# Side-chain replacements in a minibinder against a calponin-homology domain

The target is a calponin-homology (CH) domain-containing protein from Euteleostomi, possibly a single domain of it: RAALLTWFQEQTRGYRGVSVRDLTSSWKDGLALCALLHRYRPDLVDFQSLVRSRGEENLRLAFHVAEEEFGIPPLLTVEEMASVEEPDSLSMIMYLSQFHQLLKHSPPPAGSAAHPSPHQQKIIAHQKMMRK

The starting design is a 92-residue minibinder: MSETEKYHEELAKKLIKRMKQAIKNYAKFFENEGLTQEQQIYLVKEAIIMLKRKLKDASEDLKKLVFENFKASLKENMPDLDQKKYEEAINQ

Predicted complex (target, then binder):
């Protein structure tokens, strides 16, 4: 579990508003899961538009993208996540471990790192166009 | 076969494929974490509950197909798991 937590901390490093400290409560607002999904598929999640206070919306997006694009169905509902201060540990760790199993041998897209601000993203896109 | 029937068959195939992959992921997790039979049964039951929610409006034939594949996949990947203990959750 310590190795799993470290892996998620590495994948979400640099995402504004995301601080993964555990495998349960840190995931309630949906931002950590959205950051993970964005890291591997930045085309599917507009991370910069997300708001921490809209945790149920964030979770609905994350669960939808995870299932439809990553093939990982939820083990908890958004309502279950919202209704308790700390989600069930065993269910959360099982759910999150599926991402680790899927992604640990698949590096993020080339040039991918902790994603930059919207300004830096525009710079990167401009540089790609100029290299033609 | 109608275009509607073909569409529903493709959705069922996708669901079954995802379910089978999830069961493989569960088996790896159970082994890596050294979970007890009780903990494994708990998680399998949670998966059954979520699958039932997803199939709430599905035909009885589709439900039967999905859960027969679910049970077969569990037996293949978790042969030591006591089928009687989770099968009740399927039949509720």
């Amino acid at each position: 579990r310590a190795a799993l937590l470290t892996w998620f901390q590495e994948q979400t490093r640099g995402y504004r508003g995301v601080s993964v400290r555990d495998l349960t409560s840190s995931w309630k607002d949906g931002l950590a899961l959205c950051a993970l999904l964005h890291r591997y598929r930045p085309d599917l999640v507009d991370f910069q538009s997300l708001v921490r206070s809209r945790g149920e919306e964030n979770l609905r997006l994350a669960f939808h993208v995870a299932e439809e694009e990553f093939g990982i169905p939820p083990l908890l509902t958004v309502e279950e996540m919202a209704s308790v201060e700390e989600p069930d540990s065993l269910s959360m760790i099982m759910y999150l471990s599926q991402f680790h199993q899927l992604l640990k041998h698949s590096p993020p897209p080339a040039g991918s790192a902790a994603h930059p601000s919207p300004h830096q993203q525009k710079i990167i896109a401009h540089q790609k166009m100029m290299r033609k | 076969m109608s275009e509607t029937e073909k569409y529903h068959e493709e959705l069922a195939k996708k669901l079954i494929k995802r379910m089978k992959q999830a069961i493989k992921n569960y088996a790896k997790f159970f082994e890596n974490e050294g979970l007890t039979q009780e903990q494994q049964i708990y998680l399998v039951k949670e998966a059954i509950i979520m699958l039932k929610r997803k199939l709430k409006d599905a035909s009885e034939d589709l439900k039967k197909l999905v859960f027969e594949n679910f049970k077969a996949s569990l037996k293949e990947n978790m042969p030591d798991l006591d089928q009687k203990k989770y099968e009740e959750a399927i039949n509720q």

The target site includes a loop bearing G71 and P73 through T77, and a helix bearing L90, S91, I93, M94, S97, Q98 and Q101. Its charged residues are R1, E67, E68, E79, E80 and D88. The binder faces them mainly with helices 1 and 2.

Every structure and every statement about binding here comes from computation, not experiment. Each step compares one replacement in the binder with the reference, the best design up to that point.

## Y42R

What happens when arginine replaces Y42 on the binder's helix 2? The variant is predicted to bind better, and Y42R enters the reference.

Tyrosine lies against target D88 and hydrogen-bonds to it, whereas arginine forms a salt bridge, probably a better match for the carboxylate. Elsewhere, binder F30 meets target M94. Binder E46 leaves target L75, hydrogen-bonds to target S91 and comes near the like charge of D88.

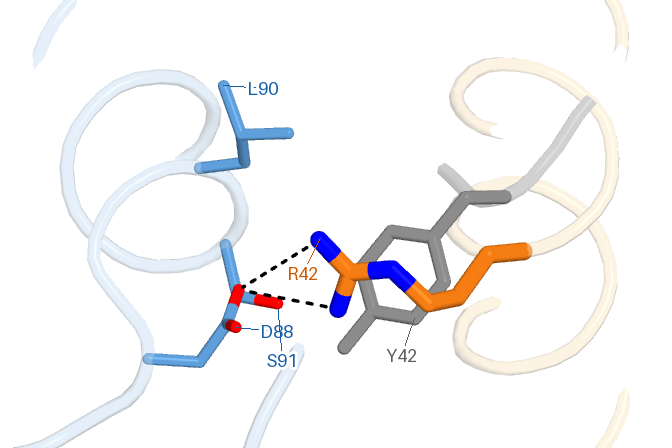
Y42R beside target D88, L90 and S91, with the old side chain in gray, the new one in orange and target residues in blue. Dashes in these pictures mark polar contacts in a single prediction; only those that persist from model to model count as bonds in the text.

## R18K

Can lysine stand in for R18 on helix 1? R18K is predicted to bind worse, so the reference keeps arginine.

Both side chains form a salt bridge with target E68 and hydrogen-bond to its backbone. Lysine also reaches the backbone of target E67 but loses target G71. Hydrogen bonds from binder N25 to target Q98 and from binder E46 to target S91 disappear too, so the cost may lie partly in shifts across the interface.

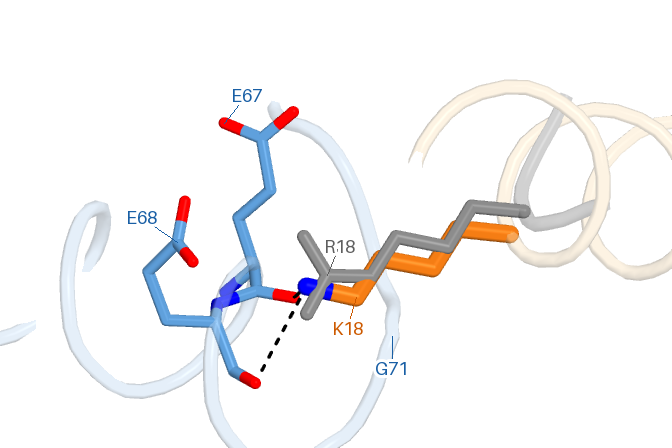
R18K with target E67, E68 and G71.

## F29P

How does helix 1 respond to proline in place of F29? Predicted binding is far worse, and F29 stays.

The phenyl ring rests on target I93, M94 and S97. The proline variant cannot be placed reliably on the target, so its contacts are unknown. Proline removes the large hydrophobic surface and lacks the backbone NH that a helix uses for hydrogen bonding; either could explain the drop.

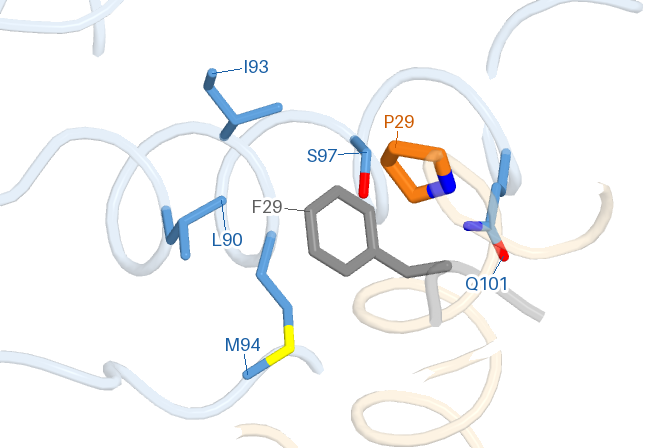
F29P laid onto the earlier design's pose, with target L90, I93, M94, S97 and Q101.

## E46R

What does reversing a charge on helix 2 with E46R do? This design is predicted to bind better and becomes the reference.

Glutamate hydrogen-bonds to target S91 but sits near the negative target D88. Arginine keeps a bond to S91, forms a salt bridge with target E80, and lies along target L75 while hydrogen-bonding to its backbone. Binder K14 also pairs with target E68. Trading repulsion for attraction is the likely benefit.

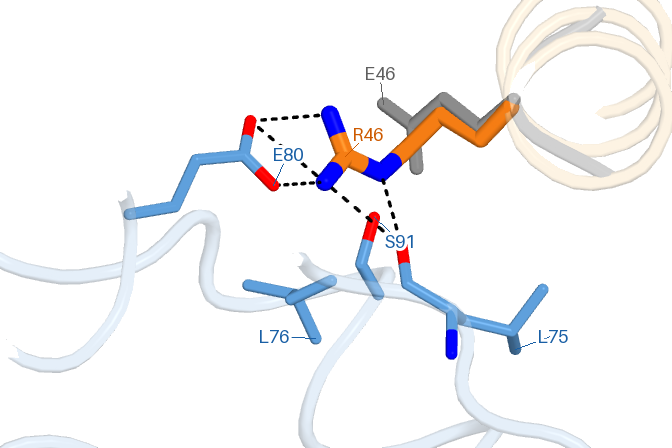
E46R with target L75, L76, E80 and S91.

## L35F

Does an aromatic ring suit the loop after binder helix 1? With L35F, the design is predicted to bind worse, and leucine remains.

Either residue touches target L90, so the ring finds no new partner. Farther away, binder R18 loses its packing against target E68, and binder A22 loses target P73. The extra bulk may nudge helix 1 out of position.

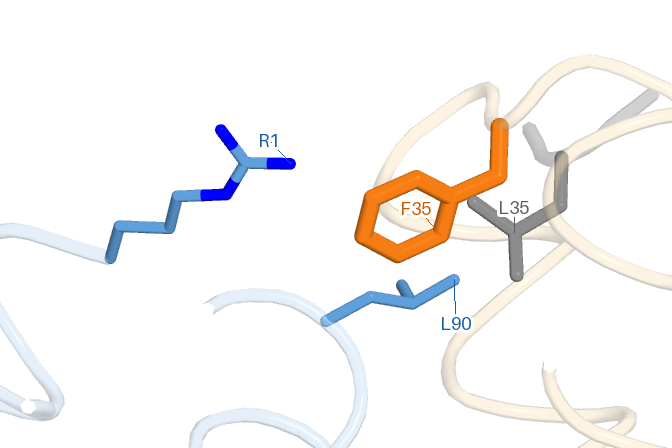
L35F with target R1 and L90.

## K28I

What if K28 on helix 1 becomes a nonpolar isoleucine? Predicted binding is about the same, and the reference is unchanged.

Lysine only grazes target Q101, while isoleucine settles against it. A hydrophobic contact with this polar side chain appears to be worth little.

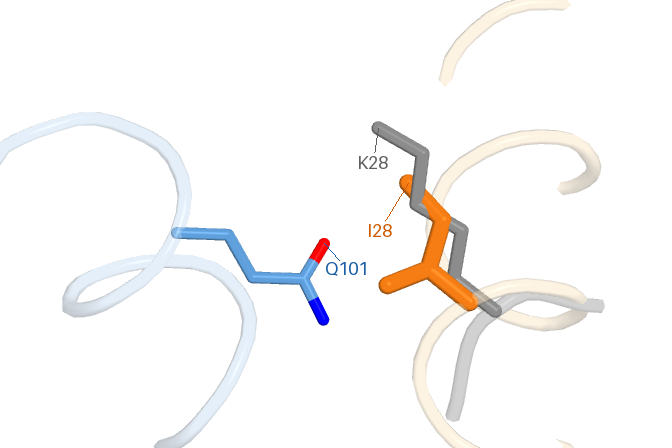
K28I beside target Q101.

## Y26F

Does removing a hydroxyl from helix 1 with Y26F matter? The variant is predicted to bind about as well as the reference, which retains tyrosine.

Both rings contact target L75 and M94, but only tyrosine reaches target Q98. Binder A22 also loses target P73, and binder F30 loses M94. The ring seems to matter more than its hydroxyl.

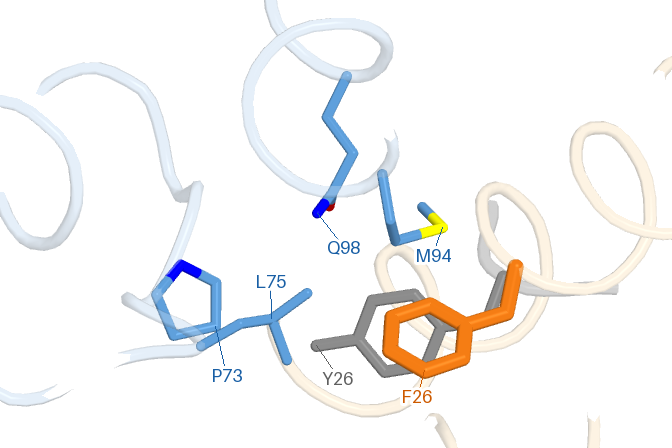
Y26F with target P73, L75, M94 and Q98.

## K28F

How does phenylalanine, larger than isoleucine, fare in place of binder K28? It leaves predicted binding essentially level and is not carried forward.

The ring rests on target Q101, which lysine scarcely reaches. With charged, branched and aromatic residues performing alike, this helix 1 position probably contributes little.

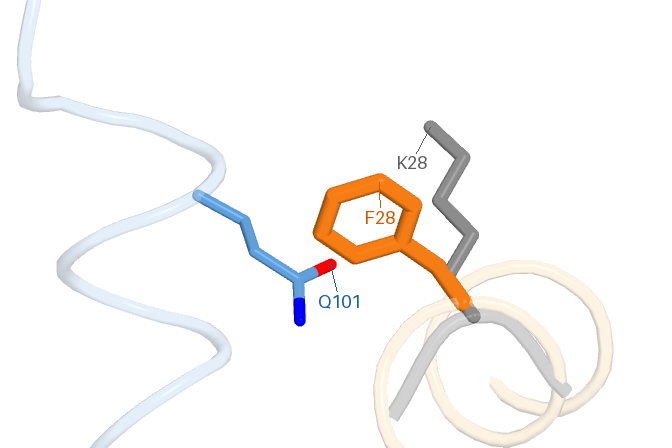
K28F beside target Q101.

## A22F

What follows when the small A22 on helix 1 becomes phenylalanine? A22F is predicted to bind far worse, so alanine stays.

Both residues touch target P73. With the ring present, however, binder K14 and R18 lose their salt bridges to target E68, and binder F30 loses target M94. A rigid ring probably props the surfaces apart where a methyl group lets them close.

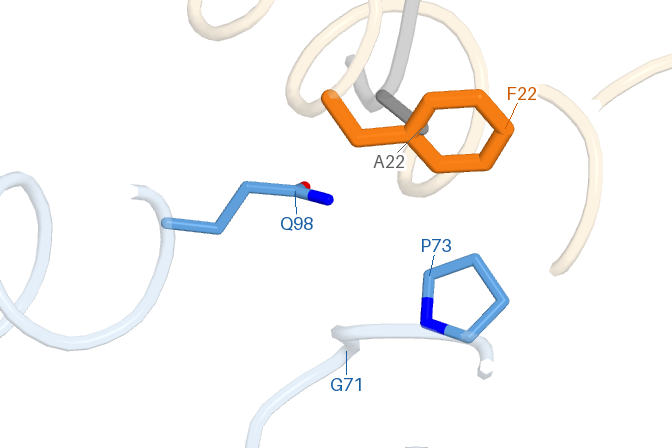
A22F with target G71, P73 and Q98.

## N25S

What comes of shortening a polar side chain on helix 1 with N25S? There is no clear change in predicted binding, and the reference keeps asparagine.

Serine preserves the contact with target Q98 and adds hydrogen bonds to target Q101 through its side chain and backbone. Such bonds may merely replace those made with water, giving little net gain.

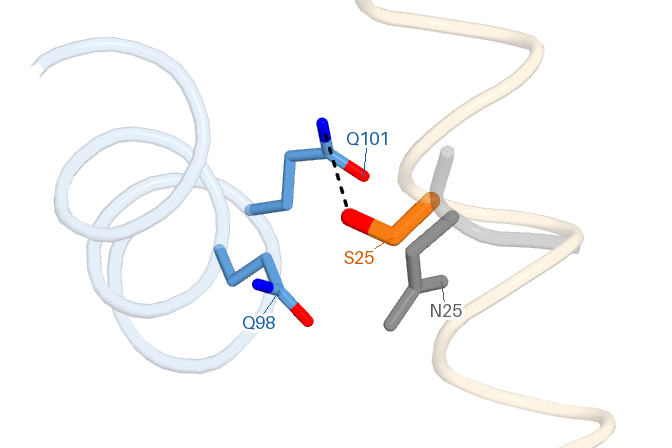
N25S with target Q98 and Q101.

## M19Y

Does tyrosine in place of M19 on helix 1 make a difference? M19Y is predicted to bind better and joins the reference.

Methionine has no lasting contact with the target, whereas tyrosine lies against target P73. Aromatic rings often pair well with proline, which may account for the gain. Binder R18 could contribute too: it gives up packing and a backbone hydrogen bond at target E68, but gains contact with P73 and a salt bridge to target E67. Binder N25 loses target Q98.

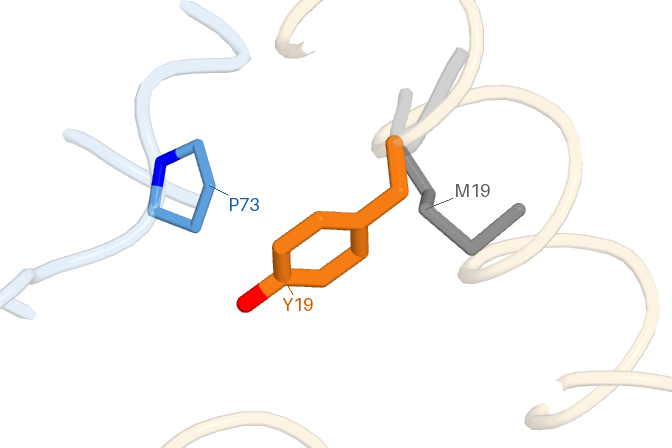
M19Y beside target P73.

## A22N

How does a polar, medium-sized asparagine do in place of binder A22? It is predicted to bind much like the reference, so alanine is retained.

Asparagine keeps the contact with target P73 and hydrogen-bonds to the backbone of target G71. Binder R18 moves from P73 to G71, and binder K54 gains a salt bridge with target E68. Read alongside A22F, this suggests room for modest growth but not for a phenyl ring.

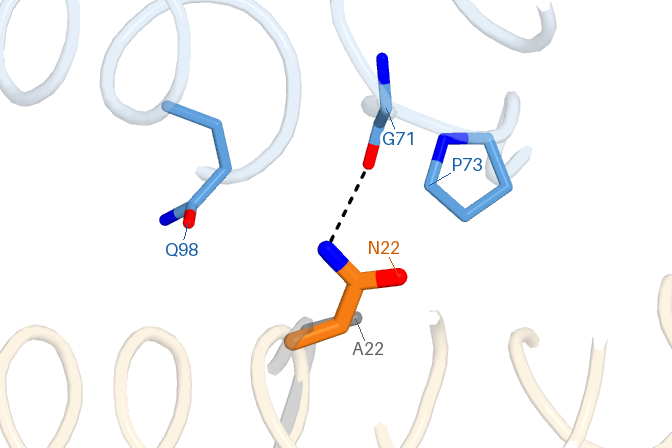
A22N with target G71, P73 and Q98.

## Y19L

Is leucine interchangeable with the tyrosine now at binder position 19? Y19L is predicted to bind worse, and tyrosine stays.

Like methionine, leucine makes no persistent target contact, so the packing on target P73 is gone. Binder R18 also loses P73 and its salt bridge to target E67, though it gains that residue's backbone and target G71. This supports the inference that hydrophobicity alone is not enough here.

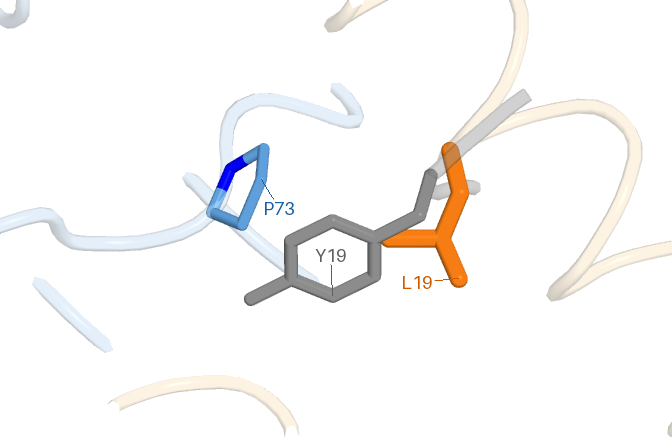
Y19L beside target P73.

## Q39E

What is the effect of adding a negative charge to helix 2 with Q39E? Predicted binding hardly moves, and glutamine is kept.

Both side chains lean on target L90. They are nearly identical in shape, which seems to count for more than charge at this spot.

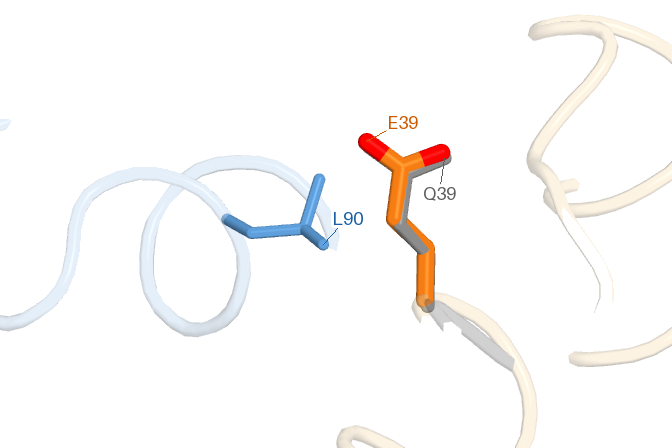
Q39E beside target L90.

## R53K

Can lysine take over from R53 on helix 2? The two designs are predicted to bind similarly, leaving the reference as it is.

Lysine still touches target T77 but lacks arginine's salt bridge to target E79. That bridge appears dispensable, at least while the positive charge remains. Compare R18K, where the same exchange has a cost.

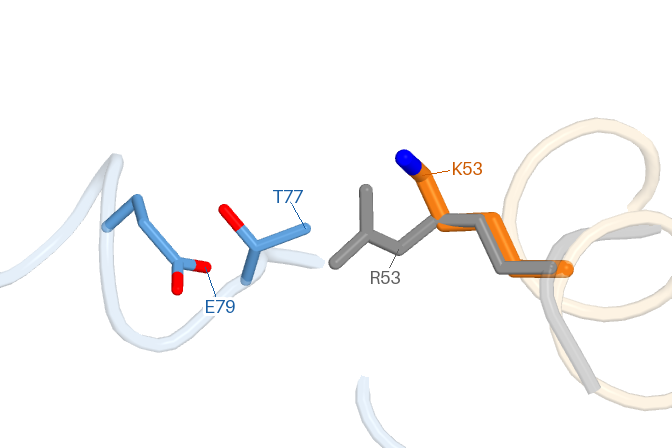
R53K with target T77 and E79.

## Q83E

What about Q83E, on the binder's helix 4? Predicted binding stays about the same, and the replacement is not adopted.

Neither glutamine nor glutamate is in regular contact with the target, which probably explains the indifference.

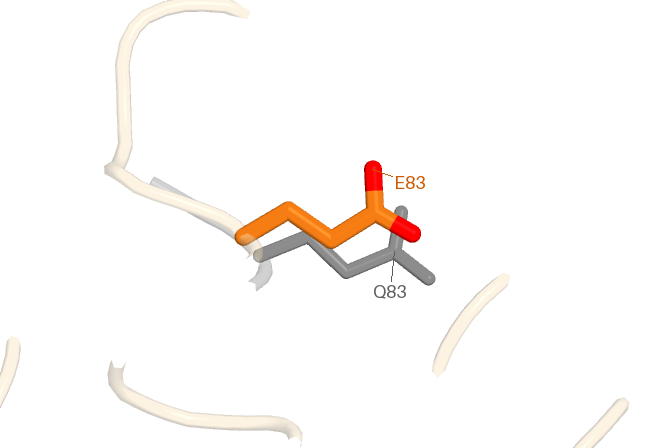
Q83E, with no target residue near enough to be drawn.

## Y42R, E46R and M19Y together

The best design overall carries these three replacements. It is predicted to bind far better than the start, and its interface is modelled with confidence.

Its sequence is: MSETEKYHEELAKKLIKRYKQAIKNYAKFFENEGLTQEQQIRLVKRAIIMLKRKLKDASEDLKKLVFENFKASLKENMPDLDQKKYEEAINQ

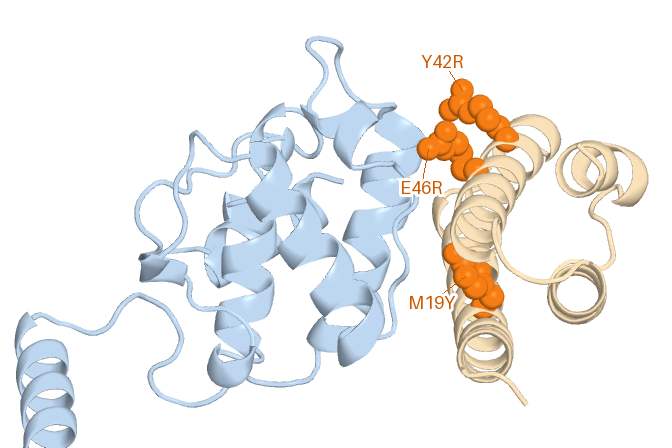
The whole complex, with the target in pale blue, the binder in pale orange and the side chains from Y42R, E46R and M19Y as orange spheres.

## What this target wants from a binder

The predictions favor a hydrophobic center. Binder Y26, F29, F30 and L43 gather around target M94, while binder L35, Q39 and L43 cover target L90, and binder M50 lies along target P74 through T77. At target P73, they favor an aromatic residue at binder position 19 and a small or modest one at 22.

Around that center, they favor positive side chains facing the target's acids: binder R42 with target D88, binder R46 with target E80, and binder R18, supported by K14 and K54, with target E67 and E68. Binder E33 supplies the reverse pairing with target R1.

On the binder, the predictions argue against proline at 29, phenylalanine at 22 or 35, glutamate at 46, lysine at 18 and leucine at 19. Positions 25, 26, 28, 39, 53 and 83 tolerate the replacements tried, and extra contact with target Q101 brings no predicted gain.